Designing a nanobody against a single-stranded DNA-binding protein

The target, a single-stranded DNA-binding protein from Cytophagales: MARGLNKVILIGNLGADPEVRTLESGSVVATFNLATTEAYTDRQGNRQSITEWHRIEMWDSLAKIAEQYLRKGSQVYIEGKIRTDNWEDKDGNKRSTVKIRAQSMILLGGRPEEYASSSNASTNKPLVEQSSPSTEEIPPFLTDDNEDDLPF

The starting nanobody: QVQLQESGGGLVQAGGSLRLSCATSTHTLSTYHMAWFRQAPGKEREFVAVLLRLIDRTDYANSVKNRFTISRDNAKNTVYLQMNSLKPEDTAVYYCAAITAPVVLQVPSLVDNWGQGTQVTVSS

A model of the two together, with the target as the first chain:
């Protein structure tokens, strides 16, 4: 019978190398944050950009490909679905985490080490970049509340 | 079942143009990402162009960017590679591919649906 549709298509760049775990069941899971950036011109004529971060989860064969080939800055095409994990923290508070369960992936562009041209931009700016979403402050679906991170 | 058959290769002078076609089986264009690869004599097969199925997004190898264009005609179940400003280094067998699994475009061994290839020879 007719069911709803849950489909996500993303093209973006990894903020950090994937984190890969092998579970007790033997299953392999890889997780990483993917940035999608949109440029637009505001009403004042100024160029602006907005970046959304997406938590990507890959399992088994996809996770192994991610571990072997995906690195910080890699540009990937993802097909997947939105999944929400509901859980309870140590204080009994109900929490939820939104992620994208990947179903398909294509690594685009050149080698992962050949980040976009911007990766070799100004050498005199030791910026504290938020382009590395491994910092908990940055991943948009994780708050940097009291509990650091829960296991994914 | 995926069936891919390339055509349109041949001999062309440098600076010329050629259009390759890849006839595909029914529903292939709606199911798979489509790509072109090429293999020059004595070299490994290399990525040329890809057309993503759901959003008609394309990507190209740097060596052919702005000279080659991948496109499709859904009514004819056909993918095209328009090759302009051809150079002798474009001489190769060109392969159509249908992407069915996770793939790294620089690792052709991850691709498992290939056509038989069509020869393109660019004379100086």
């Amino acid at each position: 019978m007719a069911r709803g549709l849950n489909k996500v298509i993303l093209i973006g760049n990894l903020g950090a190398d994937p984190e890969v775990r092998t579970l007790e069941s033997g299953s392999v899971v890889a997780t990483f944050n993917l940035a999608t950036t949109e440029a637009y011109t505001d009403r004042q004529g100024n160029r602006q950009s907005i970046t959304e971060w997406h938590r990507i989860e890959m399992w088994d064969s996809l996770a192994k490909i991610a571990e072997q080939y995906l690195r910080k800055g890699s540009q990937v095409y993802i097909e997947g679905k939105i999944r929400t994990d509901n859980w309870e923290d140590k204080d009994g508070n109900k929490r939820s985490t939104v992620k994208i369960r990947a179903q398909s992936m294509i690594l685009l562009g050149g080698r992962p080490e050949e980040y976009a041209s911007s990766s070799n931009a100004s050498t005199n700016k030791p910026l504290v970049e938020q382009s590395s979403p491994s910092t908990e402050e940055i991943p948009p679906f994780l708050t940097d509340d009291n509990e650091d991170d829960l296991p994914f | 079942q995926v069936q891919l058959q390339e055509s349109g290769g041949g001999l062309v002078q440098a600076g010329g143009s050629l259009r390759l076609s890849c006839a595909t089986s029914t529903h292939t264009l709606s199911t798979y990402h489509m790509a072109w690869f090429r293999q020059a004599p004595g070299k490994e097969r290399e990525f040329v162009a890809v057309l993503l199925r759901l959003i008609d997004r394309t990507d190209y190898a740097n060596s052919v960017k702005n000279r080659f264009t991948i496109s499709r005609d859904n009514a004819k179940n056909t993918v095209y590679l328009q090759m302009n400003s051809l150079k002798p280094e474009d001489t190769a067998v060109y392969y159509c591919a249908a992407i069915t699994a996770p793939v790294v475009l620089q690792v052709p061994s991850l691709v498992d649906n290939w056509g038989q290839g069509t020869q393109v020879t660019v004379s100086s």

The target's site includes a largely hydrophobic strand surface (Ile9, Ile11, Tyr77, Glu79 and Ser104 to Leu107), helical residues (Leu62, Ile65 and Tyr69), and loop residues (Lys7 and the stretch from Leu108). The binder's CDR2 loop starts over the target's Ile9, Ile11, Tyr77 and Glu79, while its CDR3 pairs with the Met105 strand and reaches the helical residues.

Numbering is sequential along each chain and follows no antibody scheme. Every edited residue is the binder's, and each round is compared with the best design so far. All structures and outcomes here are computed rather than measured, so real binding may differ.

Round 1. Problem: Leu52 rests on the target's Tyr77, and Leu54 on its Ile9 and Glu79. Would phenylalanine in place of Leu52, with lysine in place of Leu54, be considered affinity-maturing? Solution: Yes, the pair is predicted to mature affinity, and both edits are carried forward. Phe52 spans the target's Tyr77, Ile106 and Leu108, while Lys54 finds no lasting partner. The binder's Ile99 gains target Ile106, and its Ile55 loses target Ile11. The broader ring plausibly covers this hydrophobic patch better, although neither edit is tested alone.

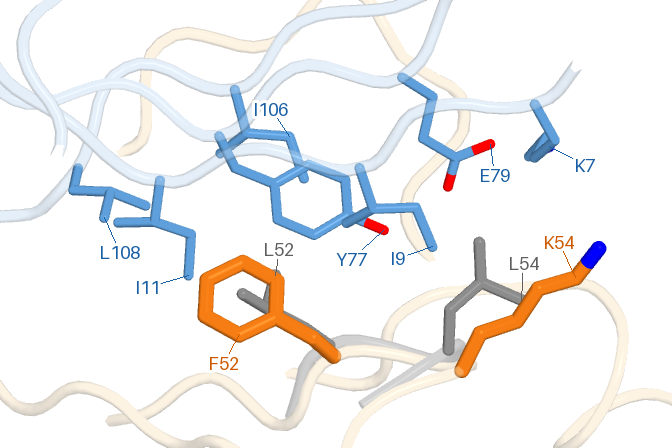
Phenylalanine in place of Leu52 and lysine in place of Leu54 near target Ile9, Tyr77, Glu79 and Ile106, with old side chains gray, new ones orange and target residues blue. Throughout, dashed lines are the polar contacts of just the one model drawn; the discussion ignores those that don't recur across predictions.

Round 2. Problem: Gln106 hydrogen-bonds to the backbone of the target's Gly109. How does phenylalanine in place of Gln106 rate as a modification to binding? Solution: Very harmful, the prediction suggests, and the edit is dropped. The variant cannot be placed reliably on the target. Phenylalanine has no side-chain amide for hydrogen bonding, which may matter in this version of the binder.

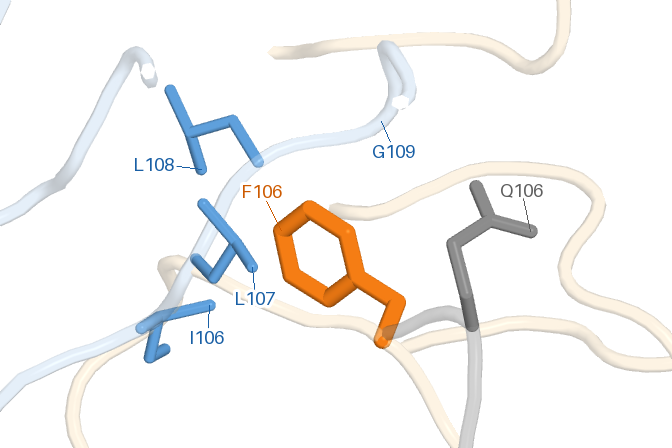
Phenylalanine in place of Gln106, overlaid on the earlier pose beside target Ile106 to Gly109.

Round 3. Problem: Pro102 sits against the target's Leu62 and Ile65. Is complex formation favoured or disfavoured by leucine in place of Pro102? Solution: Disfavoured in the prediction, so proline stays. Leu102 keeps both contacts and adds target Ser61, and the binder's Ala101 gains a backbone hydrogen bond to target Met105. These gains do not explain the loss; perhaps proline's rigidity helps shape CDR3.

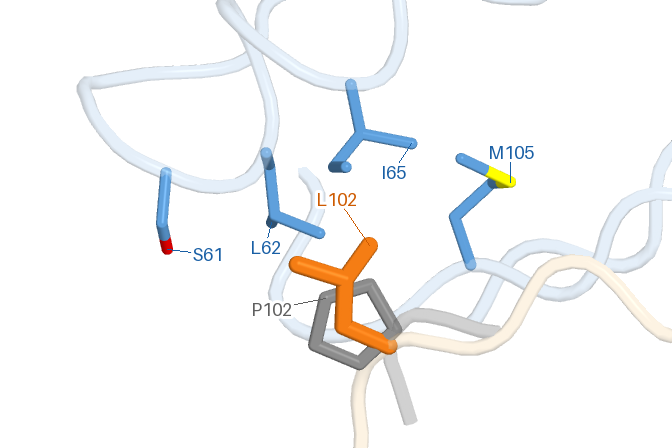
Leucine in place of Pro102, with target Ser61, Leu62, Ile65 and Met105.

Round 4. Problem: Phe52 covers the target's Tyr77, Ile106 and Leu108, Ile99 meets its Ile106, and Ala101 its Ser104. What do leucine in place of Phe52, methionine in place of Ile99 and histidine in place of Ala101 do to affinity? Solution: They lower predicted affinity and are discarded. Leu52 keeps only target Tyr77, Met99 has no stable contact, and His101 just grazes target Met105. Thinner hydrophobic coverage may be responsible, even though the binder's Val103 picks up target Ile106.

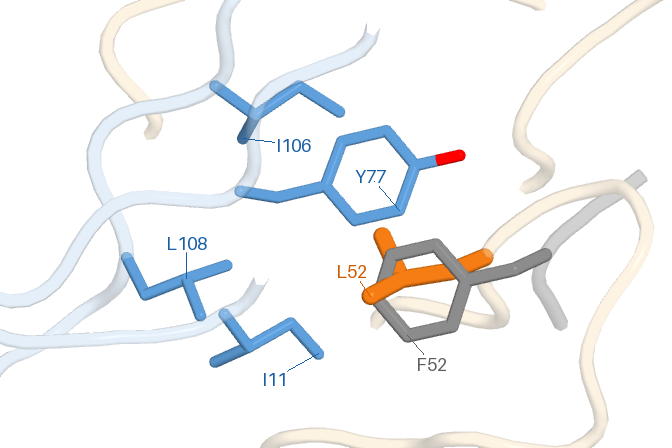
Leucine in place of Phe52, with target Ile11, Tyr77, Ile106 and Leu108.

Round 5. Problem: Phe52 occupies that same patch, and Arg57 lies against the target's Ile11. Would tryptophan in place of Phe52, with lysine in place of Arg57, be affinity-maturing? Solution: No, the pair sharply erodes predicted affinity and is not kept. No dependable bound arrangement emerges, so there are no contacts to interpret. Tryptophan may be too bulky for the patch, but the lysine could also contribute.

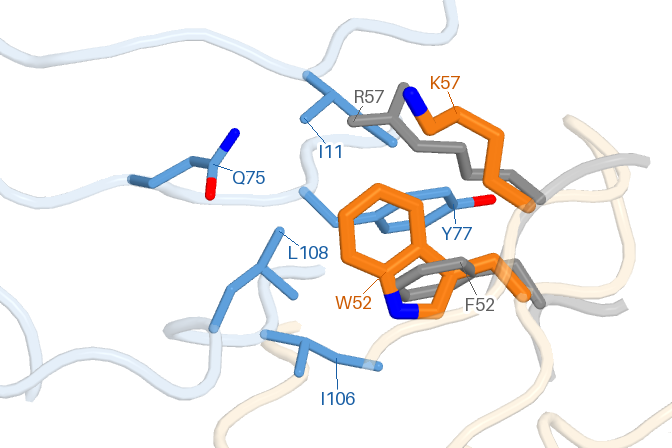
Tryptophan in place of Phe52 and lysine in place of Arg57, overlaid on the earlier pose near target Ile11, Tyr77 and Leu108.

Round 6. Problem: Val103 forms backbone hydrogen bonds with the target's Met105 and Leu107. How would you rate alanine in place of Val103? Solution: Most likely very harmful to modelled binding, so valine stays. The binder's position on the target becomes uncertain. Alanine offers the same backbone groups, but valine's branched side chain favours an extended strand and may hold those groups ready to pair.

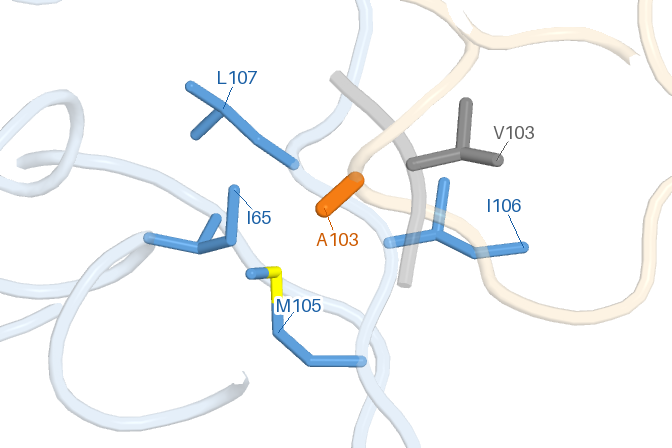
Alanine in place of Val103, overlaid on the earlier pose with target Ile65 and Met105 to Leu107.

Round 7. Problem: Arg53 forms a salt bridge with the target's Glu79 near its like-charged Lys7, Arg57 touches its Ile11, and Val103 pairs with its strand. Is complex formation favoured or disfavoured by lysine in place of Arg53 and tyrosine in place of both Arg57 and Val103? Solution: Disfavoured, as computed, and none is kept. The salt bridge, the contact with target Ile11 and the strand pairing all survive. Lys53 avoids target Lys7, and Tyr103 adds target Ile106, so the contacts leave the decline unexplained.

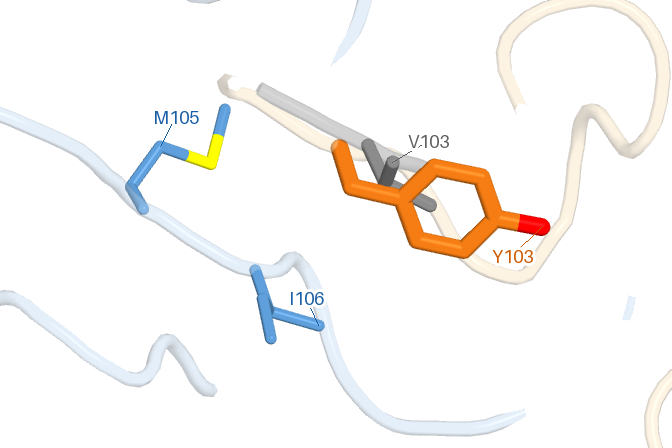
Tyrosine in place of Val103, with target Met105 and Ile106.

Round 8. Problem: Asp59 brushes the target's Leu108 and Gly109, and Pro102 rests on its Leu62 and Ile65. What do lysine in place of Asp59 and glutamate in place of Pro102 do to affinity? Solution: They greatly lower expected affinity and are set aside. The prediction settles on no trustworthy complex. Glutamate removes proline's rigidity and brings charge to a hydrophobic spot, a plausible cost that cannot be separated from the charge reversal at 59.

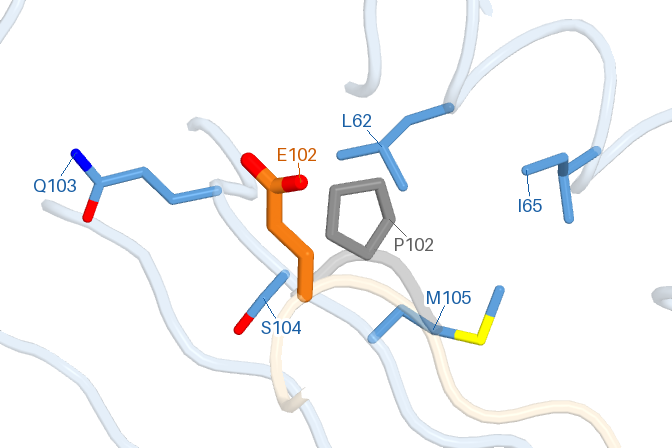
Glutamate in place of Pro102, with target Leu62, Ile65 and Met105.

Round 9. Problem: Leu110, in CDR3, makes no consistent contact with the target. Would phenylalanine in place of Leu110 be affinity-maturing? Solution: Yes, it matures predicted affinity and joins the best design so far. Phe110 settles against the target's Ile65 and Tyr69. This single edit earns the credit, probably because its larger, flat side chain reaches a hydrophobic helix surface that leucine largely misses.

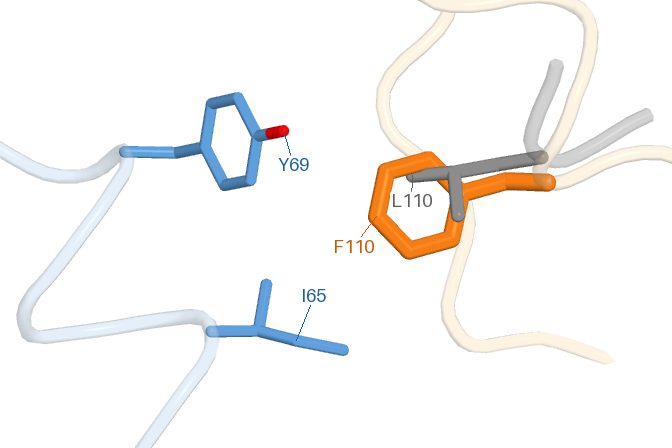
Phenylalanine in place of Leu110, with target Ile65 and Tyr69.

Round 10. Problem: Phe52 now covers the target's Ile11, Tyr77, Ile106 and Leu108, Lys54 grazes its Ile9, and Gln106 lies on its Gly109 and Gly110. How do leucine in place of both Phe52 and Lys54, and arginine in place of Gln106, rate together? Solution: Harmful to predicted binding, and all are dropped. Leu52 holds only target Tyr77, and Arg106 merely skims target Tyr69, Leu107, Arg111 and Glu113. Leu54 regains target Ile9 and Glu79, and the binder's Ala101 meets target Met105, but the looser packing at 52 and 106 seems to outweigh this.

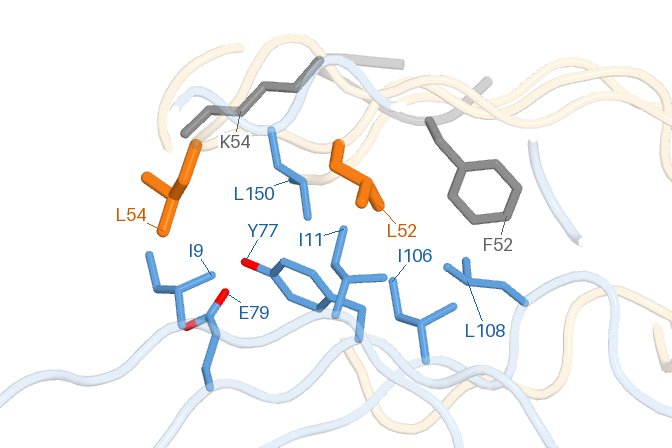
Leucine in place of both Phe52 and Lys54, with target Ile9, Ile11, Tyr77, Glu79 and Ile106.

Round 11. Problem: Thr100 lightly touches the target's Ser104, Val103 pairs with its strand, and Val104 contacts its Tyr69 and Leu107. Is complex formation favoured or disfavoured by asparagine in place of Thr100, phenylalanine in place of Val103 and isoleucine in place of Val104? Solution: Strongly disfavoured in the prediction, so none is retained. Asn100 has no regular partner, and the binder's Gln106 loses target Gly110. Yet Phe103 and Ile104 preserve the old contacts, and Phe103 adds target Ile106. Such modest changes do not account for so large a fall.

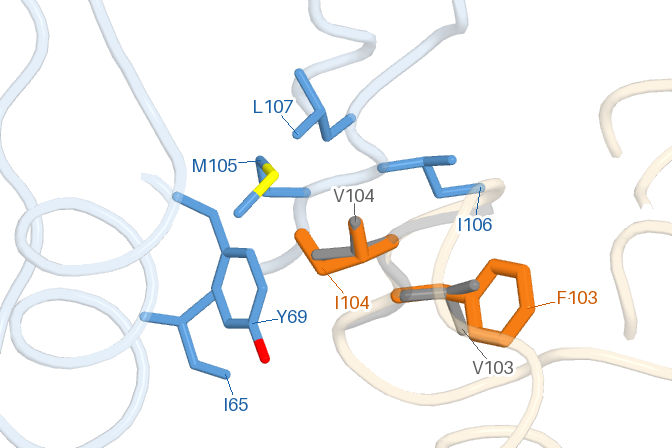
Phenylalanine in place of Val103 and isoleucine in place of Val104, with target Tyr69 and Met105 to Leu107.

Round 12. Problem: Gln106 lies along the target's Gly109 and Gly110. With Phe110 now in the binder, what does phenylalanine in place of Gln106 do to affinity? Solution: It lowers computed affinity steeply and is again dropped. As in round 2, no reliable placement is found, which suggests that Phe110 is not enough to make the binder accommodate this ring.

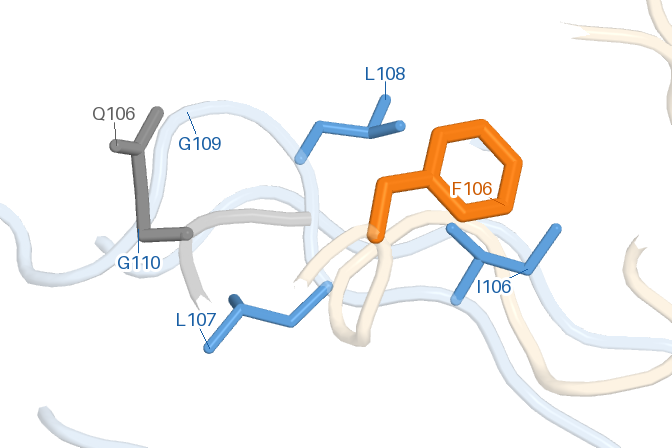
Phenylalanine in place of Gln106, overlaid on the earlier pose beside target Ile106 to Gly110.

Round 13. Problem: Phe52 fills the patch around the target's Tyr77, Lys54 grazes its Ile9, and Arg57 meets its Ile11. Would glycine in place of Phe52, valine in place of Lys54 and isoleucine in place of Arg57 be affinity-maturing? Solution: No, they severely erode predicted affinity and are discarded. The binder shifts, with Gly52 scarcely reaching target Ile106, Val54 on target Ile9 and Glu79, and Ile57 on target Ile11 and Tyr77. The binder's His33 gains a hydrogen bond to target Ser104, and its Asp59 engages target Leu108 and Gly109. However, its Leu105 loses a backbone bond to target Leu107, and its Gln106 leaves target Gly110. Removing the ring may cost an anchor that keeps CDR3 aligned.

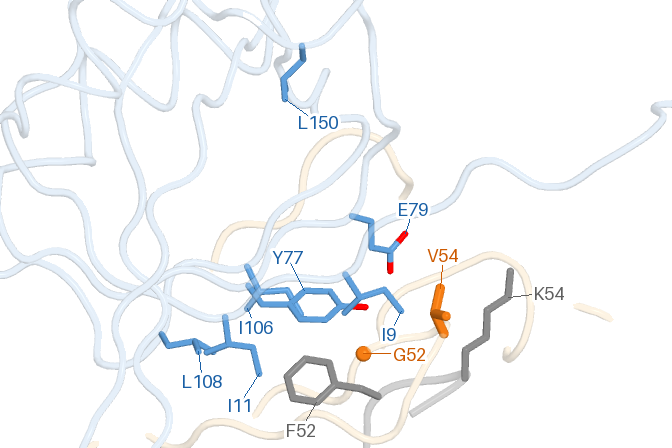
Glycine in place of Phe52 and valine in place of Lys54, with target Ile9, Tyr77, Glu79 and Ile106.

Round 14. Problem: Arg53 forms a salt bridge with the target's Glu79, Ala101 touches its Ser104, and Gln106 lies on its Gly109 and Gly110. How do glutamate in place of Arg53, glycine in place of Ala101 and phenylalanine in place of Gln106 rate together? Solution: Beneficial to predicted binding, and all three are carried forward. Phe106 nestles among target Tyr69, Leu107, Gly110, Arg111, Pro112 and Tyr115, with a backbone hydrogen bond to Arg111. Glu53 has no stable contact, while the binder's Lys54 takes over the salt bridge and leans on target Ile9 and Glu79. Gly101 only brushes target Ser104 and Met105. Since Phe106 alone fares badly twice, it appears to need one or both companions, perhaps through glycine's flexibility or the rearranged charges.

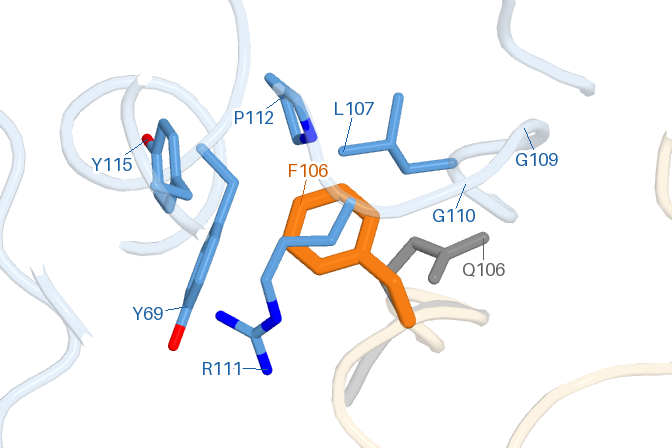
Phenylalanine in place of Gln106, with the old binder overlaid on the new pose near target Tyr69, Leu107, Arg111, Pro112 and Tyr115.

Round 15. Problem: Lys54 leans on the target's Ile9 and forms a salt bridge with its Glu79. Is complex formation favoured or disfavoured by arginine in place of Lys54? Solution: Heavily disfavoured, as modelled, so lysine stays. Arg54 loses both partners and sits near the target's positive Lys7. The binder moves, and its Phe106 loses the hydrogen bond to target Arg111. Positive charge alone seems insufficient, since the longer, broader arginine apparently fits this spot poorly.

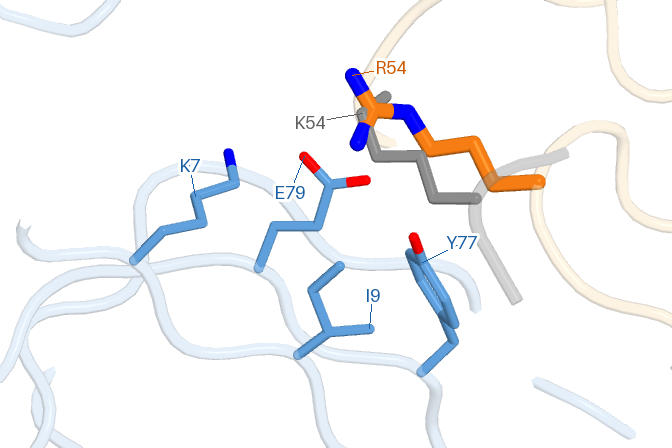
Arginine in place of Lys54, with target Lys7, Ile9, Tyr77 and Glu79.

Round 16. Problem: Phe52 covers the target's Tyr77 patch, Lys54 engages its Ile9 and Glu79, and Phe110 rests on its Ile65 and Tyr69. What does leucine in place of all three do to affinity? Solution: It lowers predicted affinity, and the edits are dropped. Leu52 retains only target Tyr77, Leu54 keeps the packing without the salt bridge, and Leu110 hardly reaches target Tyr69. Lost aromatic coverage and lost charge pairing may both contribute.

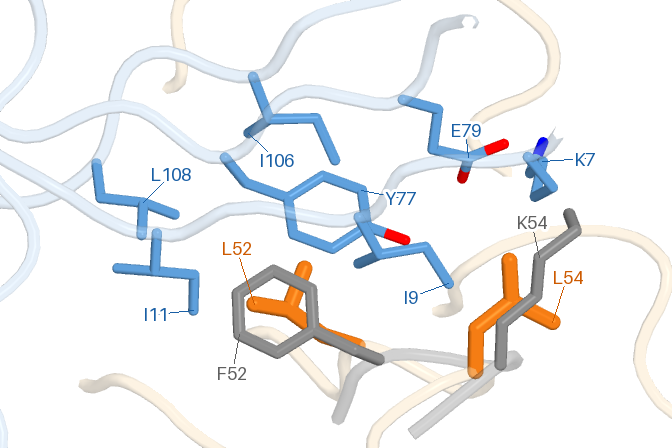
Leucine in place of both Phe52 and Lys54, with target Ile9, Tyr77, Glu79, Ile106 and Leu108.

The best design overall comes from round 14. It differs from the start at Phe52, Glu53, Lys54, Gly101, Phe106 and Phe110, and is predicted to bind far better, with a confidently modelled interface.

Its sequence: QVQLQESGGGLVQAGGSLRLSCATSTHTLSTYHMAWFRQAPGKEREFVAVLFEKIDRTDYANSVKNRFTISRDNAKNTVYLQMNSLKPEDTAVYYCAAITGPVVLFVPSFVDNWGQGTQVTVSS

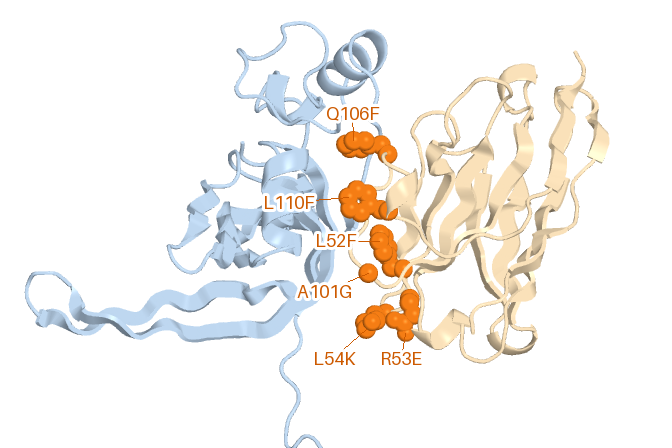
The whole final complex, with the target pale blue, the binder pale orange and side chains that differ from the start as orange spheres.

Against this target, the predictions favour a paired CDR3 backbone flanked by hydrophobic side chains. The binder's Val103 and Leu105 hydrogen-bond along the target strand containing Met105 and Leu107, while its Pro102 meets target Leu62 and its Val104 and Val107 meet target Tyr69. Phenylalanine is favoured at binder position 52, over target Tyr77 and its neighbours, and at 110, against target Ile65 and Tyr69. At 106 it is favoured only in the design that also has Glu53 and Gly101, where lysine at 54 supplies the salt bridge to target Glu79.

The predictions argue against replacing the binder's Pro102 or Val103, putting arginine at 54, or adding Phe106 alone. They also disfavour leucine, glycine or tryptophan in place of Phe52, although each is tried only alongside other edits.